The target was a BrnT family toxin from Verrucomicrobiota.

Target sequence: MRFDWDPLKNLSNQEKHGISFELAQTAFDDPDAIVALDAAHSGNLELRWWLLGKVKGKVLTVRYTHRPNGVIRIFGAAWWREGKKRYEEANGIT

Starting nanobody (VHH), numbered sequentially along the chain: EVQLVESGGGLVQPGGSLTLSCAASGSISSNYVLAWYRQAPGKKRELVAGIVGAGYTSYMDSVKGRFTISRDNAKNSVYLQMNSLRAEDTAVYYCAAILVVRGIPVEEYWGQGTLVTVSS

Modelled complex:
């Protein structure tokens, strides 16, 4: 599984949220991660997604798209306060 | 393998309401993201609304507050309630089921579409 990102976006995300995209990519290793479409920000050429995945015991929200050749491009990551609730709700319905 | 069949399209006046249904055959697990897309004549297909899991939903900005996506697991169905319809909502509406594994969409299933026309 390969990841890329804009290095300036990665730096900005670290300054704003204290989260590097290197750390954020590990959320994709959570077998219980939840994904959702971001209909408000998806274009006709590019679907945008949210992933809710555990990193170091906390639920991280990762904003991403997928590119050709199986590459995941990360645009943002933050500790979304509602993310734990949504993560637990989705996993509790199984 | 999943098969999807949309229904409920038709002609409606501006300001009216319409409910679209999408019946799935085959097993749809909680790992499927269910969505409605639409395509107006001469335009590219666009994502209208999505739902996953216990009702985590998202909407394109122009339909927020007017459209509601919902899921009935017992009937293996997804719905789009469309209120306050406008001429701009005229399109063929498609149901889609997207299997996502570790953040990657690996399977997509599409219905044939149902036409919604909003006209005086």
């Amino acid at each position: 599984m390969r990841f890329d990102w804009d290095p300036l976006k990665n730096l900005s995300n670290q300054e704003k949220h204290g989260i590097s995209f290197e750390l954020a990519q590990t959320a994709f290793d959570d077998p219980d991660a939840i994904v959702a479409l971001d209909a408000a920000h998806s274009g006709n050429l590019e679907l945008r997604w949210w992933l809710l995945g555990k990193v170091k015991g906390k639920v991280l929200t990762v904003r991403y798209t997928h590119r050709p050749n199986g590459v995941i491009r990360i645009f943002g990551a933050a500790w979304w306060r509602e993310g734990k609730k949504r993560y637990e709700e989705a996993n509790g319905i199984t | 393998e999943v098969q999807l069949v949309e229904s409920g399209g038709g002609l409606v006046q501006p300001g009216g309401s319409l409910t679209l249904s999408c019946a799935a055959s085959g097993s749809i697990s909680s790992n499927y993201v269910l969505a409605w897309y639409r395509q107006a004549p001469g335009k590219k297909r666009e994502l209208v609304a999505g739902i996953v899991g216990a009702g985590y939903t998202s909407y394109m900005d122009s339909v927020k507050g007017r459209f509601t996506i919902s899921r009935d697991n017992a009937k293996n169905s997804v719905y789009l309630q469309m209120n306050s319809l406008r001429a701009e909502d005229t399109a063929v509406y498609y149901c889609a089921a997207i299997l996502v594994v570790r953040g990657i969409p690996v399977e997509e299933y599409w219905g044939q579409g149902t036409l919604v026309t909003v006209s005086s």

All structures and effects on binding described here were computed, and none was measured.

The first mutant combined Y56N in CDR2 with V100I in CDR3. In the starting design, which served as the incumbent, Tyr56 lay against the target's Arg86, and Val100 against its Val35 and Trp49. The mutant was predicted to bind far worse. It could not be placed reliably on the target, so its contacts were unknown. Loss of the aromatic ring or crowding by the larger isoleucine could have been responsible.

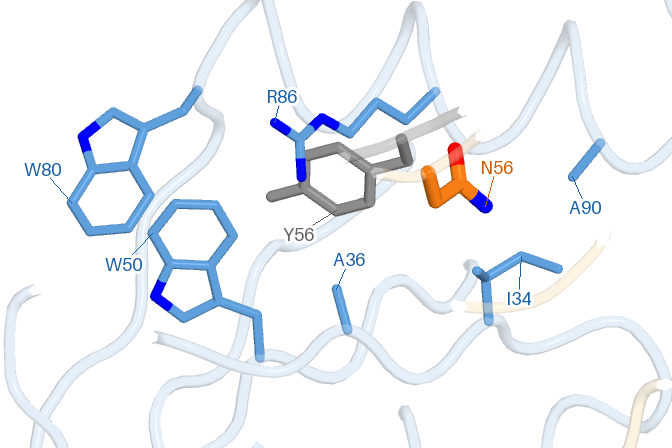
The Y56N swap, with the old side chain in gray, the new one in orange and target residues, including Ile34, Trp50 and Arg86, in blue. These views use one predicted model apiece and draw its polar contacts as dashes; the text goes by what most predictions agree on, which may be fewer bonds.

R102G removed a CDR3 side chain that touched the target's Met1 and formed a salt bridge with its Asp29. This mutant scored below the incumbent. No dependable model of the complex emerged, but glycine would have given up the charge pairing and may also have loosened the loop.

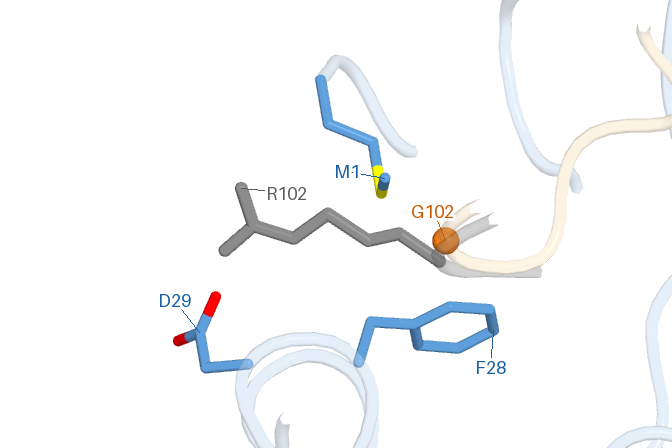
R102G beside target residues Met1, Phe28 and Asp29.

Y59W enlarged a CDR2 residue whose backbone was hydrogen bonded to the backbone of the target's Ala40. Predicted affinity decreased, and the binding geometry became uncertain. Tryptophan can in principle make the same backbone bond, so that contact did not explain the loss.

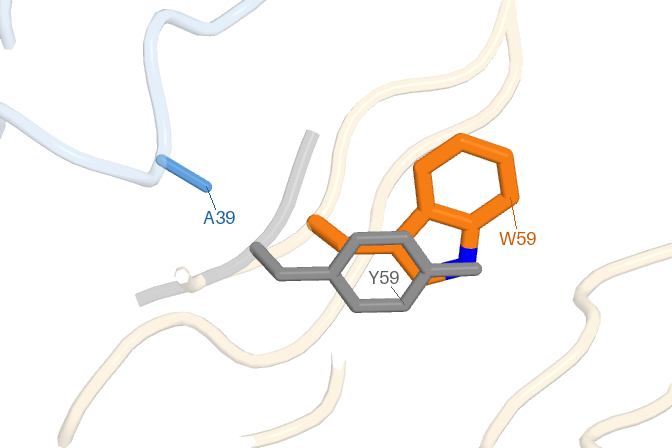
Y59W near the target's Ala39.

Y59D placed a short, acidic side chain at the same position, where the binder's main chain met the target's Ala40. This swap was also expected to hurt binding, and it gave no trustworthy arrangement of the two proteins. Since both a larger and a smaller residue fell short, tyrosine may have helped to hold this stretch of CDR2 in shape.

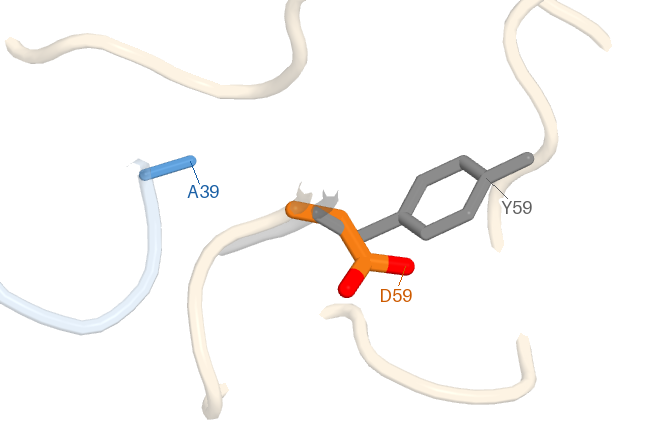
Y59D near the target's Ala39.

The next mutant paired A54I in CDR2 with P105H in CDR3. Ala54 had no consistent contact with the target, whereas Pro105 rested against target residues Trp49 and His66. The pair was predicted to diminish binding greatly. Its contacts could not be assigned. Proline both restrains a loop and offers a compact surface to aromatic rings, which made its removal a plausible cause, although the added bulk at position 54 could not be excluded.

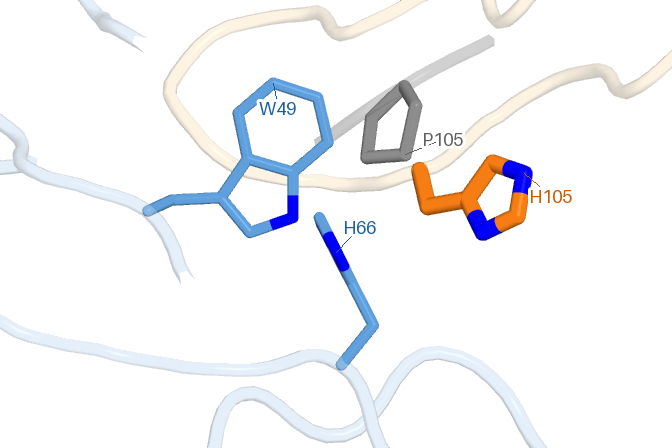
P105H with target residues Trp49 and His66.

S58W replaced a CDR2 serine that hydrogen bonded to the target backbone at Leu37 and Ala39 and also sat against Ala39. The mutant scored far below the incumbent, with no well-defined bound position. A serine this close to the target's main chain probably left little room for an indole ring, which would also lack the hydroxyl suited to those bonds.

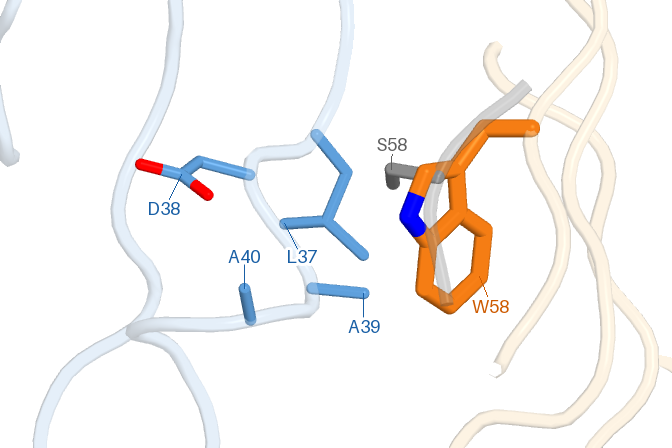
S58W alongside the target segment from Leu37 to Ala40.

V33L lengthened a CDR1 side chain that touched the target's Leu37. The mutant was predicted to bind worse, and its interface could not be modelled with confidence. Because leucine is also nonpolar, the loss suggested a preference for a short or beta-branched side chain at this position.

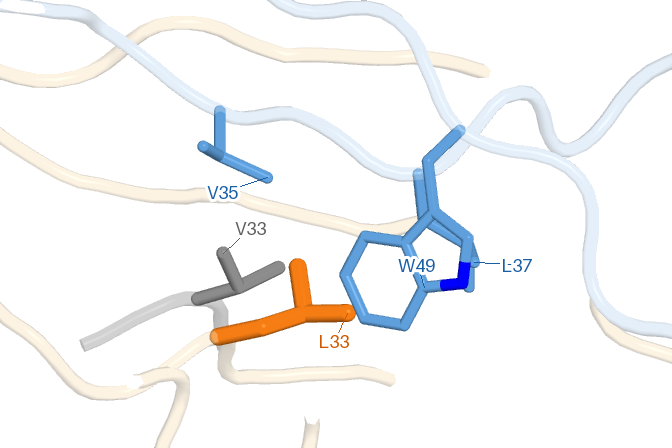
V33L with target residues Val35, Leu37 and Trp49.

V33K was then combined with G103A in CDR3. Val33 contacted the target's Leu37, and the backbone of Gly103 was hydrogen bonded to the target's Tyr64. Predicted affinity decreased. No reliable complex was available to show why. Lysine may have put a long, charged chain against a nonpolar surface, or alanine may have disturbed a loop conformation easier for glycine to adopt.

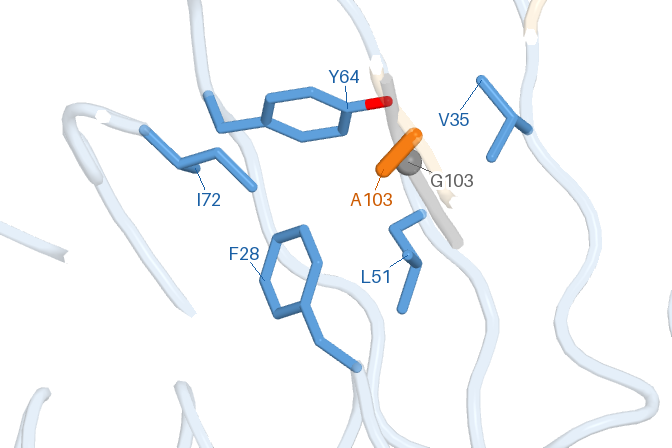
G103A among target residues including Phe28, Tyr64 and Ile72.

G103H and P105L together altered the CDR3 glycine that bonded to the target's Tyr64 and the proline that met its Trp49 and His66. These swaps were expected to hurt binding severely, and they left the nanobody's placement unresolved. Neither position had been varied alone, but the results were consistent with a loop whose fit depended on the backbone preferences of glycine, proline or both.

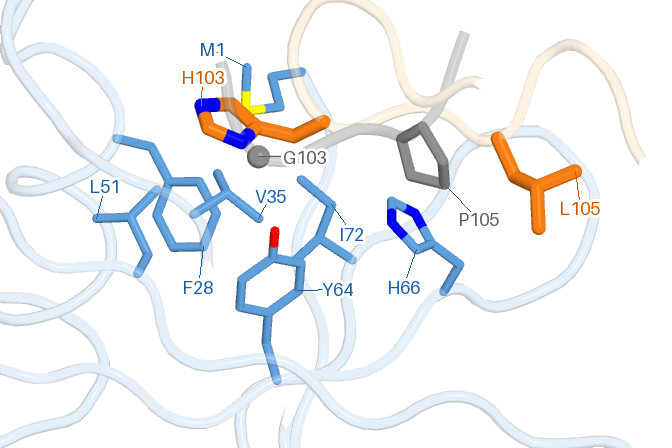
G103H and P105L with target residues including Phe28, Tyr64, His66 and Ile72.

S30G trimmed a CDR1 serine that made no persistent contact with the target. The mutant scored about level with the starting design, which remained the incumbent. Gly30 did not engage the target either, and elsewhere the binder's Ile104 lost its contact with the target's Ile72. Neither the serine side chain nor that contact appeared to contribute much.

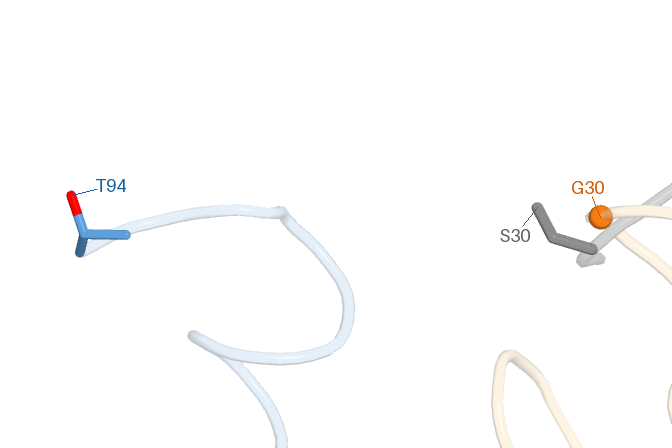
S30G and the target's Thr94.

V52N put a polar amide in place of a CDR2 valine that lay against the target's Ala36. The mutant was predicted to bind far better and became the incumbent. Asn52 kept the Ala36 contact and added a hydrogen bond to the backbone of the target's Val35. Nearby, the binder's Ala54 now reached the target's Ala90, and its Ser58 touched the target's Asp38. The amide probably satisfied a main-chain polar group that valine could not, and may thereby have seated CDR2 more closely.

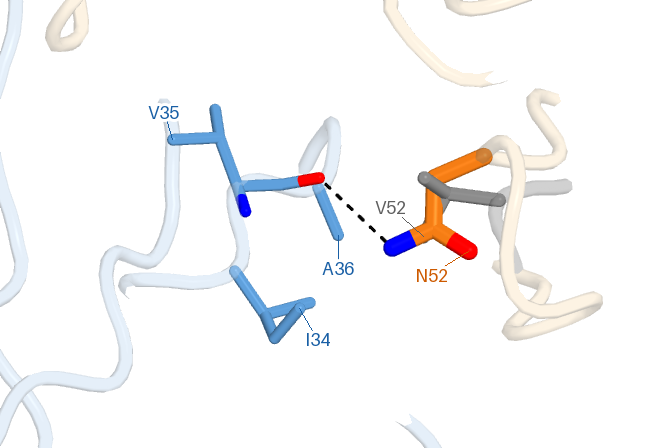
V52N beside target residues Ile34, Val35 and Ala36.

With Asn52 retained, A54G and S58W were introduced together. Ala54 touched the target's Ala90, while Ser58 bonded to the target backbone at Leu37 and Ala39 and lay against Asp38 and Ala39. Predicted affinity decreased sharply, and no credible bound arrangement was found. S58W had already caused a large loss alone, so it was probably sufficient here, leaving the effect of A54G unknown.

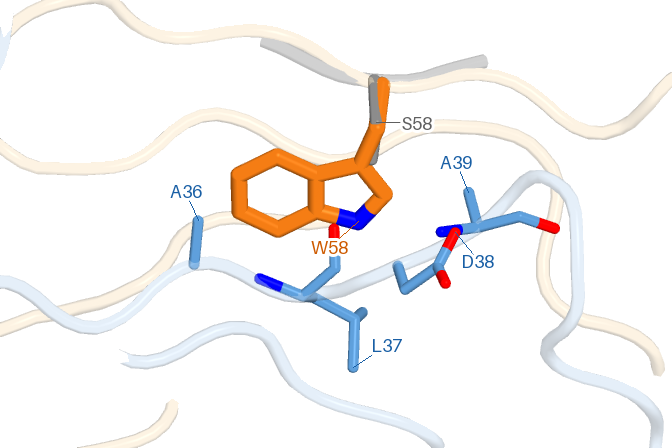
S58W alongside the target segment from Ala36 to Ala39.

T57D introduced a negative charge at a CDR2 position with no stable target contact. The swap was predicted to boost binding and was carried forward with Asn52. Asp57 likewise made no lasting contact, but the neighbouring Tyr56 gained one with the target's Ile34, and Ser58 lost the one with the target's Asp38. A small shift of the loop or a longer-range electrostatic effect was possible, although the contacts offered no clear explanation.

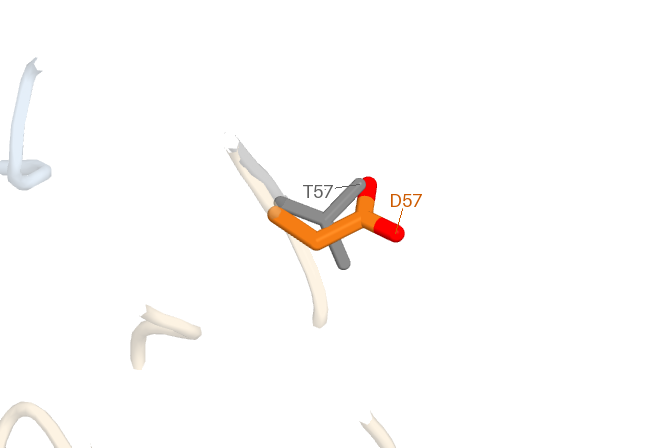
T57D, with no target residue near enough to be drawn.

N52L exchanged the asparagine that bonded to the backbone of the target's Val35 and touched its Ala36 for a nonpolar residue of similar size. The mutant scored far below the incumbent. Leu52 lay against the target's Ile34 and Val35 but made no hydrogen bond. The binder's Tyr56 traded its contact with the target's Ile34 for one with Ala36 and lost a hydrogen bond to the backbone of Arg86, while Ser58 regained the target's Asp38. With valine and leucine both well behind asparagine, the position appeared to favor backbone hydrogen bonding over nonpolar contact alone.

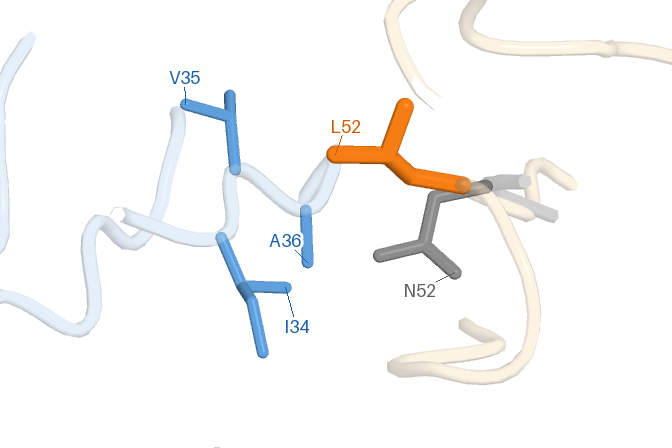
N52L beside target residues Ile34, Val35 and Ala36.

Another mutant combined V33T with Y56W. In the incumbent, Val33 touched the target's Leu37 and Trp49, and Tyr56 contacted its Ile34, Trp50 and Arg86, with a hydrogen bond to the Arg86 backbone. Predicted affinity increased, and both swaps entered the incumbent. Thr33 kept the same partners as valine, which it resembles in shape. Trp56 gave up Ile34 and the hydrogen bond, retained Trp50 and Arg86, and added the target's Ala36 and Leu52. The broader ring may have covered this largely nonpolar patch more fully, but neither swap was tested alone, so the gain belonged to the pair.

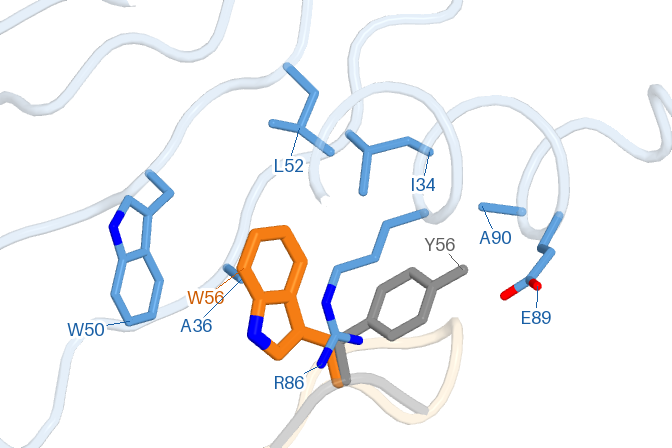
Y56W among target residues including Ile34, Ala36, Trp50, Leu52 and Arg86.

A54V and W56E changed the alanine next to the target's Ala90 and the tryptophan that covered its Ala36, Trp50, Leu52 and Arg86. The pair was predicted to diminish binding and was not kept. Val54 still touched Ala90. Glu56 remained against Trp50 and Arg86 and formed a salt bridge with the latter, but no longer reached Ala36 or Leu52. The binder's Asn52 also lost its contact with the target's Ala36, while Ser58 picked up the target's Asp38. The salt bridge probably did not make up for the lost nonpolar surface, though Val54 may have contributed to the decline.

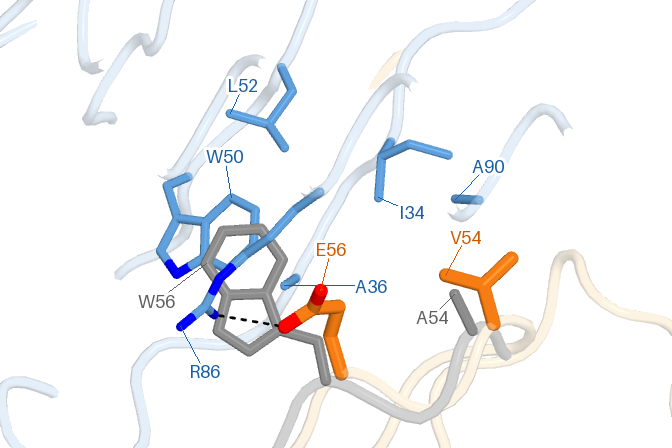
W56E and A54V with target residues including Ala36, Trp50, Leu52, Arg86 and Ala90.

The best design in the series carried V33T, V52N, Y56W and T57D. It was predicted to bind far better than the starting nanobody, and its interface was modelled with confidence.

Final sequence: EVQLVESGGGLVQPGGSLTLSCAASGSISSNYTLAWYRQAPGKKRELVAGINGAGWDSYMDSVKGRFTISRDNAKNSVYLQMNSLRAEDTAVYYCAAILVVRGIPVEEYWGQGTLVTVSS

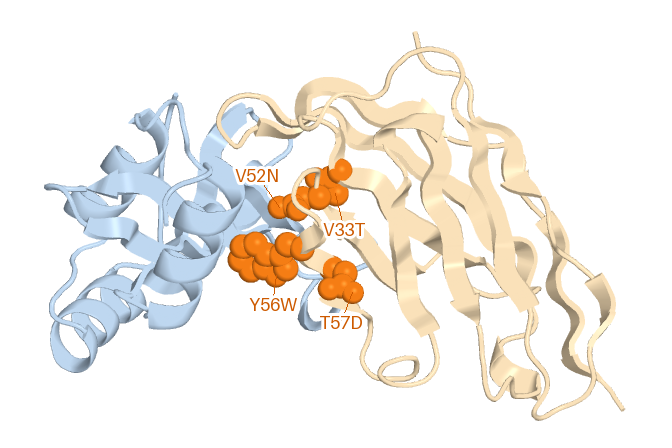
The whole final complex, with the target in pale blue, the binder in pale orange and the side chains that differ from the start as orange spheres.

Overall, the predictions favored a binder whose CDR2 hydrogen bonded to the target's main chain between Val35 and Ala40. That meant compact polar side chains at binder positions 52 and 58, asparagine and serine respectively, with tyrosine kept at 59, where the bond came from the backbone. They also favored a large aromatic residue at 56 against the target's Ala36, Trp50, Leu52 and Arg86, together with a short, beta-branched residue at 33 against its Leu37 and Trp49. Aspartate was preferred to threonine at 57, for reasons that remained unclear.

In CDR3, the favored design presented nonpolar Ile98, Val100, Ile104 and Pro105 to the target surface formed by Val35, Trp49 and His66, while Gly103 bonded to the target's Tyr64. Arginine was preferred to glycine at 102, although its salt bridge was not among the final contacts. The binder's Ala54 and its framework residues Lys44 and Leu47 completed the interface, but the framework positions were never varied. The predictions argued most directly against valine or leucine at 52, a bulky ring at 58, leucine at 33, and tryptophan or aspartate at 59. On the weaker evidence of paired swaps, they also disfavored smaller polar or acidic residues at 56 and replacement of Gly103 or Pro105.